Q: What is the target, and where does the antibody sit on it?

A: It is the gamma subunit (FrhG) of coenzyme F420 hydrogenase from Methanosarcina barkeri. The site spans helices, strands and loops, mixing charged side chains with a hydrophobic patch. All structures and outcomes here are model predictions, not experimental findings.

Q: Here is the target: TNKIKIGHVHMSGCTGCLVSLADNNLGLIKILDDYADLVYCLTLADVRHIPEMDVALVEGSVCLQDHESVEDIKETRKKSKIVVALGSCACYGNITRFSRGGQHNQPQHESYLPIGDLIDVDVYIPGCPPSPELIRNVAVMAYLLLEGNEEQKELAGKYLKPLMDLAKRGTSGCFCDLMYDVINQGLCMGCGTCAASCPVHAITLEFGKPQGERDLCIKCGSCYGACPRSFFNLDVIPEFENINEIIANALKEGESDD

And here is the starting antibody Fv: VH: QVQLVESGGGVVQPGRSLRLSCAASGFTFSTYGMHWVRQAPGKGLEWVAVISYDGSNKYHADSVKGRFTISRDNSKITLYLQMNSLRTEDTAVYYCAKRGYVYEPWFDYWGQGTLVTVSS VL: DIVMTQSPLSLTVTPGEPASISCRSSQSLLYSNGYNYLDWYLQKPGQSPQVLISLGSNRASGVPDRFSGSGSGTDFTLKISRVEAEDVGVYYCMQALETPRTFGPGTKVDIR

Backbone model:
């Protein structure tokens, strides 16, 4: 079996998405032993130039005033087969797009953009951070998409499609996306996390439902990334109820004792 | 039964101040952002300002920024517009407006309006 | 700011005849979620505005089905299939995509 080349590219982020990836413990070790080479990660590896990669996991937003970061993200796109926006900062800007709607703190930089504003992105993994399981599943499915047989590639494409469709939708980040993907789908639990995470106080709850003031929204994506239900699609999940078993079987296929 | 009732309009000289009020009823006022929209006599509509549900965040149109201040008192279920340094071009009927239920951005309810005339 | 224009600015219609009002924006109102953030309002004589159409094509509650909205991006149309006496007033389009919200100049509809 061929290993894929995977890299972690850190833009303007807190490293929490990388920590979430690392929380897969022995599963991560098995992936790195059997399925993927970590060819770039300034936190974990002593490689300083952006190499050729099969999968680039890009964490964080891009500061336009940081010319080195802008060049690095463009180079990452050039050298990567699949670019993954890892976490809500990379997908939507998240808290890095925080506007000063009457607060007296001043931004250090004038523009932080989601990476999709500068390069084409193939897959979004929103969340702040995304769960360790979601990151692992995407990594295994990316491996199957690149190196699997035809049946495995079809499975990987089916699993990744919602995340690829989200990337095609682009850098929306408006709480309207939460309404569309969660509330209108009947997935909202009324927990209030979206309201609590809104930096401009555009969201509150009424009768267990979010209420939003779009005119005050800065499109940062904080609400979407903080929502525990933002990718939970019950109508699709029956096909993948046993996603852990599917992944375990895929990992066992690579370990066959024949 | 959503009802919005503006008051506080009148005739004032340029440079003076005026405070408009909007009494609300029939909905959970404290969970909605509120808006002011104005209409000069014989002219179209111009959006003026918005305030968050708790009053912590506000945004004003450039034409009134620095002179007008939107505010609210949720305990009195009332929206306010403090209008300072009034100019003749501020002459208009002022409406308070509520956006649609949940996530809908349109203005589904408007008050009757209160006329502000700024003339010497 | 997004500039909104309307044509015609004035329209006289025989009762029972159709009417059509155009609205154009200086930039696309189509958001990445597939919705067009454009609303239509009617202001009857002596009254405050009332919403007719939201998000380009959705009729508001209580609005007769003779009113319809169409269009996408920068060009939108409000159609009244059979104008009635109660439809007299000024029709405004408004974009809700970006703050500040901006209105078109209005189309006055009268009955002959």
């Amino acid at each position: 079996t061929n290993k894929i080349k995977i890299g972690h590219v850190h833009m303007s982020g807190c490293t929490g998405c990388l920590v979430s990836l690392a929380d897969n413990n022995l599963g991560l070790i098995k992936i790195l032993d059997d399925y993927a080479d970590l060819v770039y990660c300034l936190t974990l590896a002593d490689v300083r130039h952006i190499p050729e990669m099969d999968v680039a996991l890009v964490e964080g937003s891009v500061c336009l005033q940081d010319h080195e970061s802008v060049e690095d993200i463009k180079e990452t796109r050039k050298k990567s087969k699949i670019v993954v926006a890892l976490g809500s900062c990379a997908c939507y800007g998240n808290i890095t797009r925080f506007s000063r709607g009457g607060q007296h703190n001043q931004p250090q930089h004038e523009s932080y953009l989601p990476i999709g504003d500068l390069i084409d992105v193939d897959v979004y993994i929103p969340g702040c951070p995304p769960s360790p399981e979601l990151i692992r599943n995407v990594a295994v499915m990316a491996y199957l998409l690149l190196e699997g047989n035809e049946e495995q590639k079809e499975l990987a494409g089916k699993y990744l499609k919602p995340l690829m469709d989200l990337a095609k939708r682009g850098t929306s980040g408006c709480f309207c996306d939460l309404m569309y993907d969660v509330i209108n789908q009947g997935l909202c639990m009324g927990c209030g996390t979206c309201a609590a995470s809104c930096p401009v106080h555009a969201i509150t709850l009424e009768f267990g439902k979010p209420q939003g003031e779009r005119d005050l929204c800065i499109k940062c994506g904080s609400c979407y990334g903080a929502c525990p239900r933002s990718f939970f699609n019950l109508d699709v999940i029956p096909e993948f109820e046993n996603i852990n078993e599917i992944i375990a079987n895929a990992l066992k296929e690579g370990e066959s004792d024949d | 039964q959503v009802q919005l009732v503006e008051s506080g309009g009148g005739v004032v000289q340029p440079g003076r101040s005026l405070r408009l009020s909007c009494a609300a009823s029939g909905f959970t006022f404290s969970t909605y952002g509120m808006h002011w929209v104005r209409q000069a006599p014989g002219k179209g509509l111009e959006w003026v300002a918005v305030i968050s549900y708790d009053g912590s965040n506000k945004y004003h149109a450039d034409s009134v920024k620095g002179r007008f201040t939107i505010s609210r008192d949720n305990s009195k279920i009332t929206l306010y517009l403090q209008m300072n340094s009034l100019r003749t071009e501020d002459t208009a009927v002022y409406y308070c407006a509520k956006r649609g239920y949940v996530y809908e951005p349109w203005f589904d309810y408007w008050g009757q309006g209160t006329l502000v005339t700024v003339s010497s | 700011d997004i500039v909104m224009t309307q044509s015609p600015l004035s329209l006289t219609v025989t009762p029972g005849e159709p009417a059509s009002i155009s609205c154009r924006s200086s930039q696309s109102l189509l958001y990445s979620n597939g919705y067009n953030y454009l609303d239509w309002y009617l202001q009857k004589p002596g009254q405050s505005p009332q919403v007719l159409i939201s998000l380009g094509s959705n009729r508001a509650s209580g609005v007769p089905d003779r009113f319809s909205g169409s269009g996408s991006g920068t060009d939108f149309t409000l159609k009244i299939s059979r104008v009635e006496a109660e439809d007299v007033g000024v029709y405004y389009c408004m974009q809700a995509l970006e703050t500040p919200r901006t209105f078109g100049p209005g189309t006055k509809v009268d009955i002959r």

How do they meet?

A: Numbering is sequential along each chain, not by an antibody scheme. Heavy-chain Arg99 and light-chain Arg101 form salt bridges with target Glu213 and Asp215, respectively. Heavy-chain Tyr103 lies against target Phe175 and Met179, while CDR-H2 gathers around target His201. This design is the first template, meaning the best so far, on which each candidate is built.

Q: What comes of heavy-chain Gly33 to Lys in CDR-H1 with Asp54 to Ser in CDR-H2?

A: The pair is computed to be strongly unfavorable and is dropped. Gly33 only grazes target Glu213, and Asp54 hydrogen-bonds to target His201. The candidate cannot be placed reliably, so crowding by lysine or loss of that bond is only a possible cause.

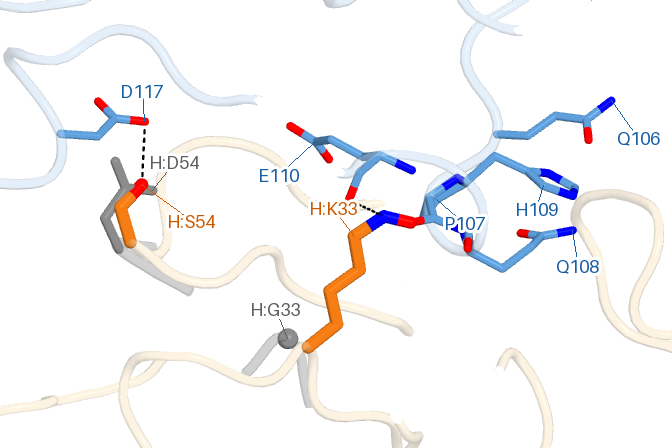
Heavy-chain Gly33 to Lys and Asp54 to Ser, with the old binder overlaid on the new pose, showing old side chains in gray, new in orange, and target residues including Gln106 through Glu110 in blue. These views use one predicted model apiece and draw its polar contacts as dashes; the text goes by what most predictions agree on, which may be fewer bonds.

Q: What about heavy-chain Val102 to Thr, in CDR-H3?

A: Predicted binding is about the same, and the template stays. Threonine gives up valine's packing against target Met179 but keeps the backbone hydrogen bonds to target Gln211 and Gly212, which may matter more.

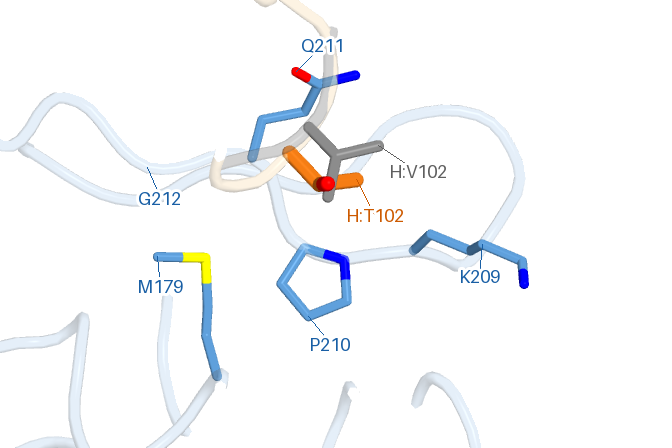
Heavy-chain Val102 to Thr, with target Met179, Gln211 and Gly212.

Q: And heavy-chain Val102 to Ile with Trp106 to Tyr, in the same loop?

A: These are computed to be neutral and are not kept. Isoleucine rests against target Gln211, without valine's backbone bonds or Met179 contact. Neither residue at 106 touches the target steadily.

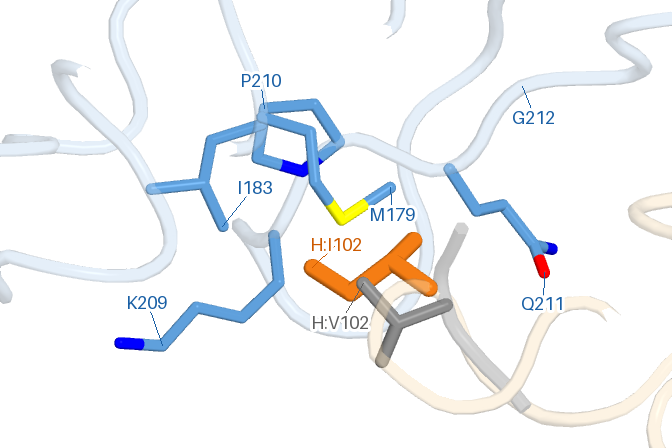
Heavy-chain Val102 to Ile, with target Met179, Ile183 and Gln211.

Q: Suppose heavy-chain Val102 to Ser accompanies Trp106 to Tyr?

A: This candidate is expected to be a stronger binder and becomes the template. It differs from the previous candidate only at 102, which points to serine. Of valine's contacts, the backbone bond to target Gly212 remains. A small polar side chain may fit more easily beside that strand, but the contacts alone don't explain the gain.

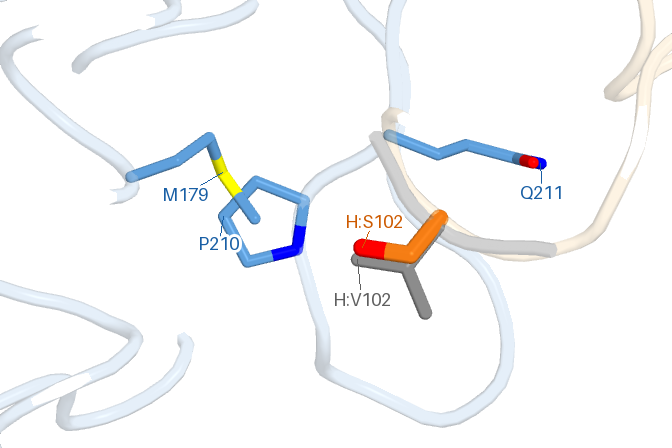
Heavy-chain Val102 to Ser, with target Met179, Pro210 and Gln211.

Q: How do heavy-chain Ser30 to Arg and Tyr106 to Trp fare with light-chain Ala96 to Asn?

A: The result is expected to be a weaker binder and is set aside. Neither heavy-chain position has a steady target contact, and light-chain 96, in CDR-L3, keeps its backbone bond to target Arg214. The contacts leave the decline unexplained.

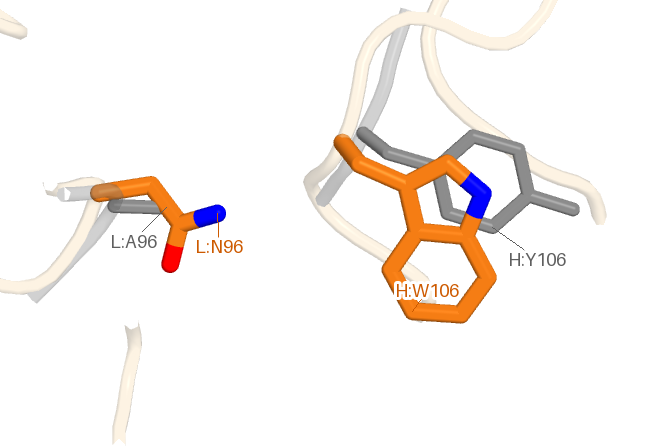
Light-chain Ala96 to Asn and heavy-chain Tyr106 to Trp, with no target residue near enough to draw.

Q: What of heavy-chain Gly33 to Arg, with light-chain Tyr31 to Lys and Leu97 to Asp?

A: This set is computed to be highly unfavorable and is discarded, with no dependable pose. In the template, Tyr31 lies against target Ser172, Cys174 and Lys219, while the backbones of Gly33 and Leu97 bond to target Glu213 and Arg214, respectively. Both candidates that enlarge Gly33 fare badly, suggesting little room there, though neither isolates it.

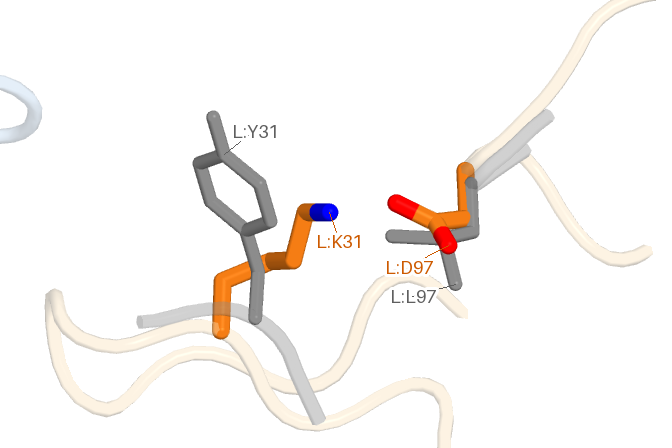
Light-chain Tyr31 to Lys and Leu97 to Asp, with the old binder overlaid on the new pose and no target residue in drawing range.

Q: And heavy-chain Tyr103 to Trp with Tyr106 to Trp?

A: Little change is predicted, so the template holds. Trp103 covers target Phe175 and Met179 as tyrosine does, though without its hydrogen bond to target Asn184. The patch seems to accept either ring.

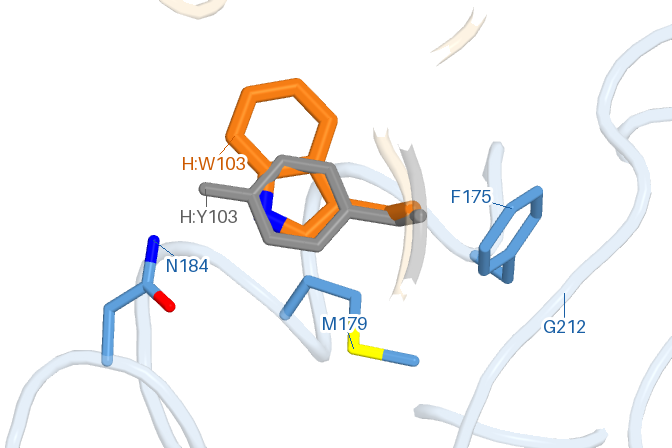
Heavy-chain Tyr103 to Trp, with target Phe175, Met179 and Asn184.

Q: What happens with heavy-chain Ser56 to Tyr, His60 to Tyr and Tyr106 to Trp, plus light-chain Asn33 to His?

A: The combination is computed to be slightly favorable, and all four mutations enter the template. In CDR-L1, Asn33 only brushes the target, whereas histidine meets target Arg169 and Tyr180 and hydrogen-bonds to Asp177. Heavy-chain Tyr56 trades a hydrogen bond to target His201 for packing. Heavy-chain 106 and framework position 60 make no steady contact. The histidine plausibly helps, but its share is not isolated.

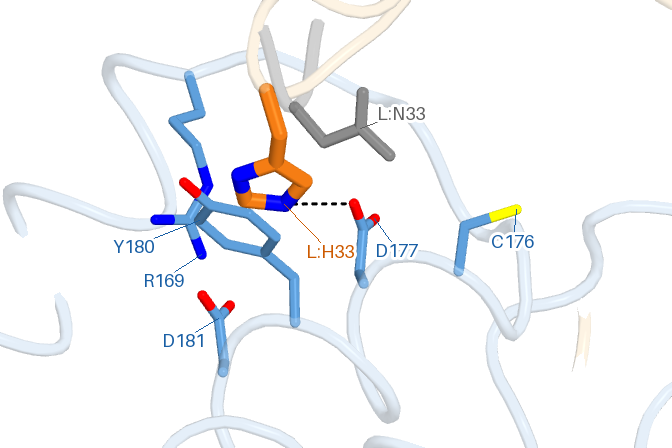
Light-chain Asn33 to His, with target Arg169, Asp177 and Tyr180.

Q: What does heavy-chain Tyr103 to Phe do?

A: It is computed to be neutral and is not adopted. Without the hydroxyl, the hydrogen bond to target Asn184 goes, but the ring touches target Phe175, Met179, Tyr180 and Asn184. That bond appears dispensable.

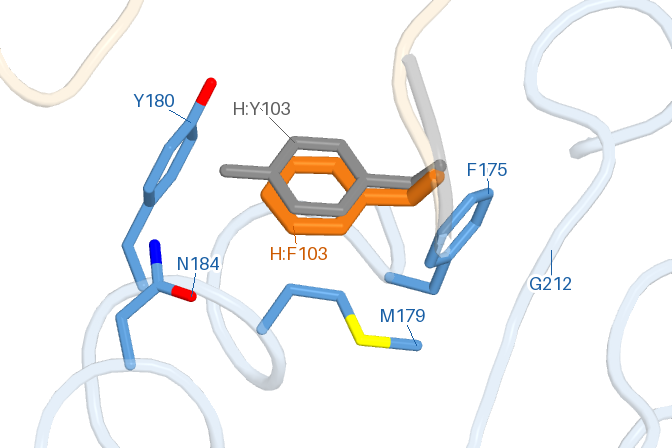
Heavy-chain Tyr103 to Phe, with target Phe175, Met179, Tyr180 and Asn184.

Q: And heavy-chain Tyr103 to Trp by itself?

A: Expected binding stays level, leaving the template as it is. The larger ring keeps target Phe175 and Met179 and reaches Cys176, but loses the bond to Asn184.

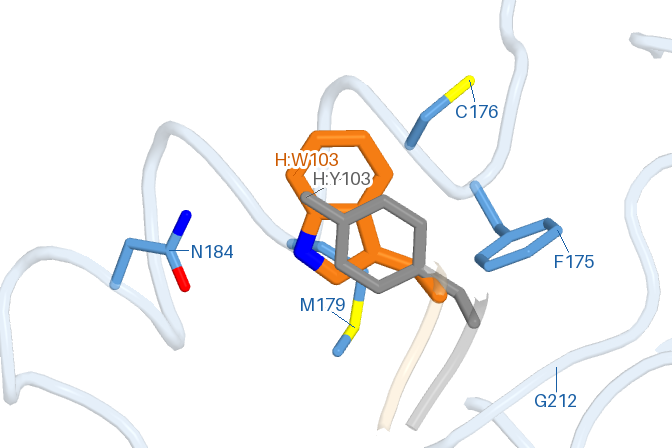
Heavy-chain Tyr103 to Trp, with target Phe175, Cys176 and Met179.

Q: How about heavy-chain Thr28 to Ile with Tyr103 to Phe?

A: No real difference is predicted, and neither is retained. In CDR-H1, isoleucine loses threonine's hydrogen bond to target Glu206 but still touches it and adds target Phe207, perhaps an even trade. Phe103 stays on the hydrophobic patch.

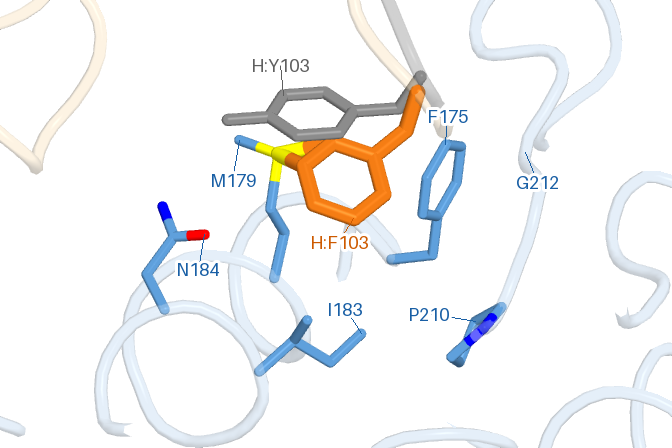
Heavy-chain Tyr103 to Phe, with target Phe175, Met179 and Ile183.

Q: What follows from light-chain Tyr35 to Asn, Leu55 to Tyr and Leu97 to Tyr?

A: The candidate is expected to bind about as well as the template, which remains. Position 35 loses its contact with target Tyr180, and 55, in CDR-L2, has no steady contact either way. Position 97 bonds to target Arg214 through its backbone, which either residue supplies. New heavy-chain hydrogen bonds to target Gln103 and His104 may offset the loss.

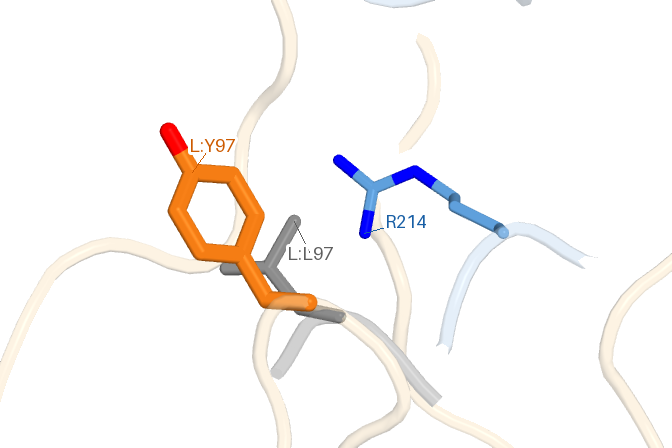
Light-chain Leu97 to Tyr, with target Arg214.

Q: And heavy-chain Tyr56 to Ser with Asn57 to Arg?

A: Together they are computed to be neutral and go no further. Serine restores the hydrogen bond to target His201. Where asparagine engages target Val200, the longer arginine also reaches target Gln103, His104, Pro199 and Leu216. CDR-H1 contacts shift as well, so the broader reach need not mean a net gain.

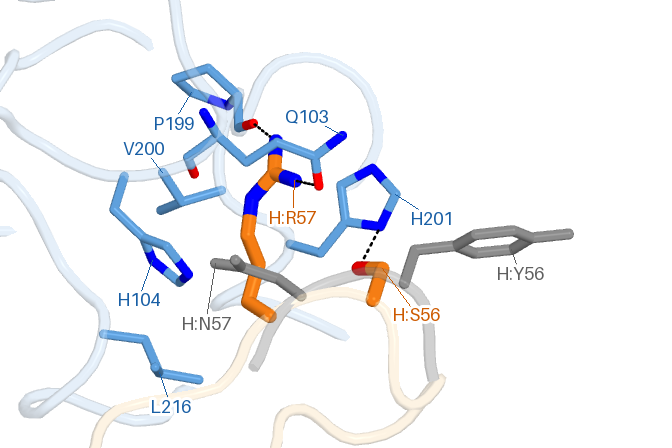
Heavy-chain Tyr56 to Ser and Asn57 to Arg, with target Gln103, Val200 and His201.

Q: What about heavy-chain Val50 to Ile and Tyr103 to Trp, with light-chain Ser32 to Arg and Leu55 to Tyr?

A: This is expected to be a slightly stronger binder and becomes the template. Light-chain Ser32 hardly reaches the target, but arginine forms a salt bridge with target Asp177 and bonds to the backbone of target Ser172. Heavy-chain 50 shifts from target Glu213 to Asp215 while keeping Leu216. Trp103 holds the hydrophobic patch, and Tyr55 makes no steady contact. Since Trp103 alone is neutral, the salt bridge is a plausible contributor, though not tested separately.

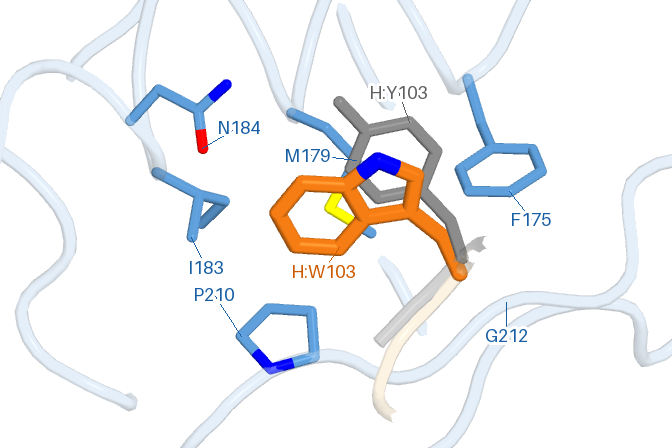
Heavy-chain Tyr103 to Trp, with target Phe175, Met179 and Ile183.

Q: Which design is best overall?

A: That latest template: VH: QVQLVESGGGVVQPGRSLRLSCAASGFTFSTYGMHWVRQAPGKGLEWVAIISYDGYNKYYADSVKGRFTISRDNSKITLYLQMNSLRTEDTAVYYCAKRGYSWEPWFDYWGQGTLVTVSS VL: DIVMTQSPLSLTVTPGEPASISCRSSQSLLYRHGYNYLDWYLQKPGQSPQVLISYGSNRASGVPDRFSGSGSGTDFTLKISRVEAEDVGVYYCMQALETPRTFGPGTKVDIR

It carries heavy-chain Ile50, Tyr56, Tyr60, Ser102 and Trp103, and light-chain Arg32, His33 and Tyr55, with heavy-chain 106 back to Trp. It is expected to be a far stronger binder than the start, with moderate confidence in the modelled interface.

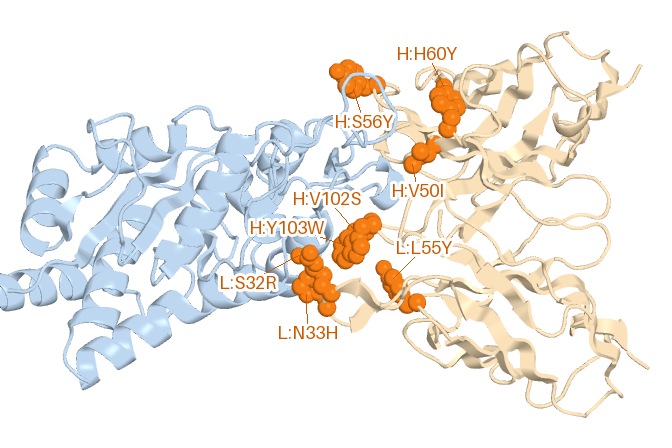
The whole final complex, with the target pale blue, the binder pale orange and side chains that differ from the start as orange spheres.

Q: What does this target want from a binder?

A: The predictions favor designs that keep heavy-chain Arg99 and light-chain Arg101 against target Glu213 and Asp215. They prefer a small serine at heavy-chain 102, whose backbone pairs with target Gly212, and accept Tyr, Phe or Trp at heavy-chain 103 over target Phe175 and Met179. More tentatively, they favor light-chain Arg32 and His33 as polar partners for target Asp177.

They argue against combinations that put a long, charged residue at heavy-chain Gly33 while replacing contact residues such as heavy-chain Asp54 or light-chain Tyr31.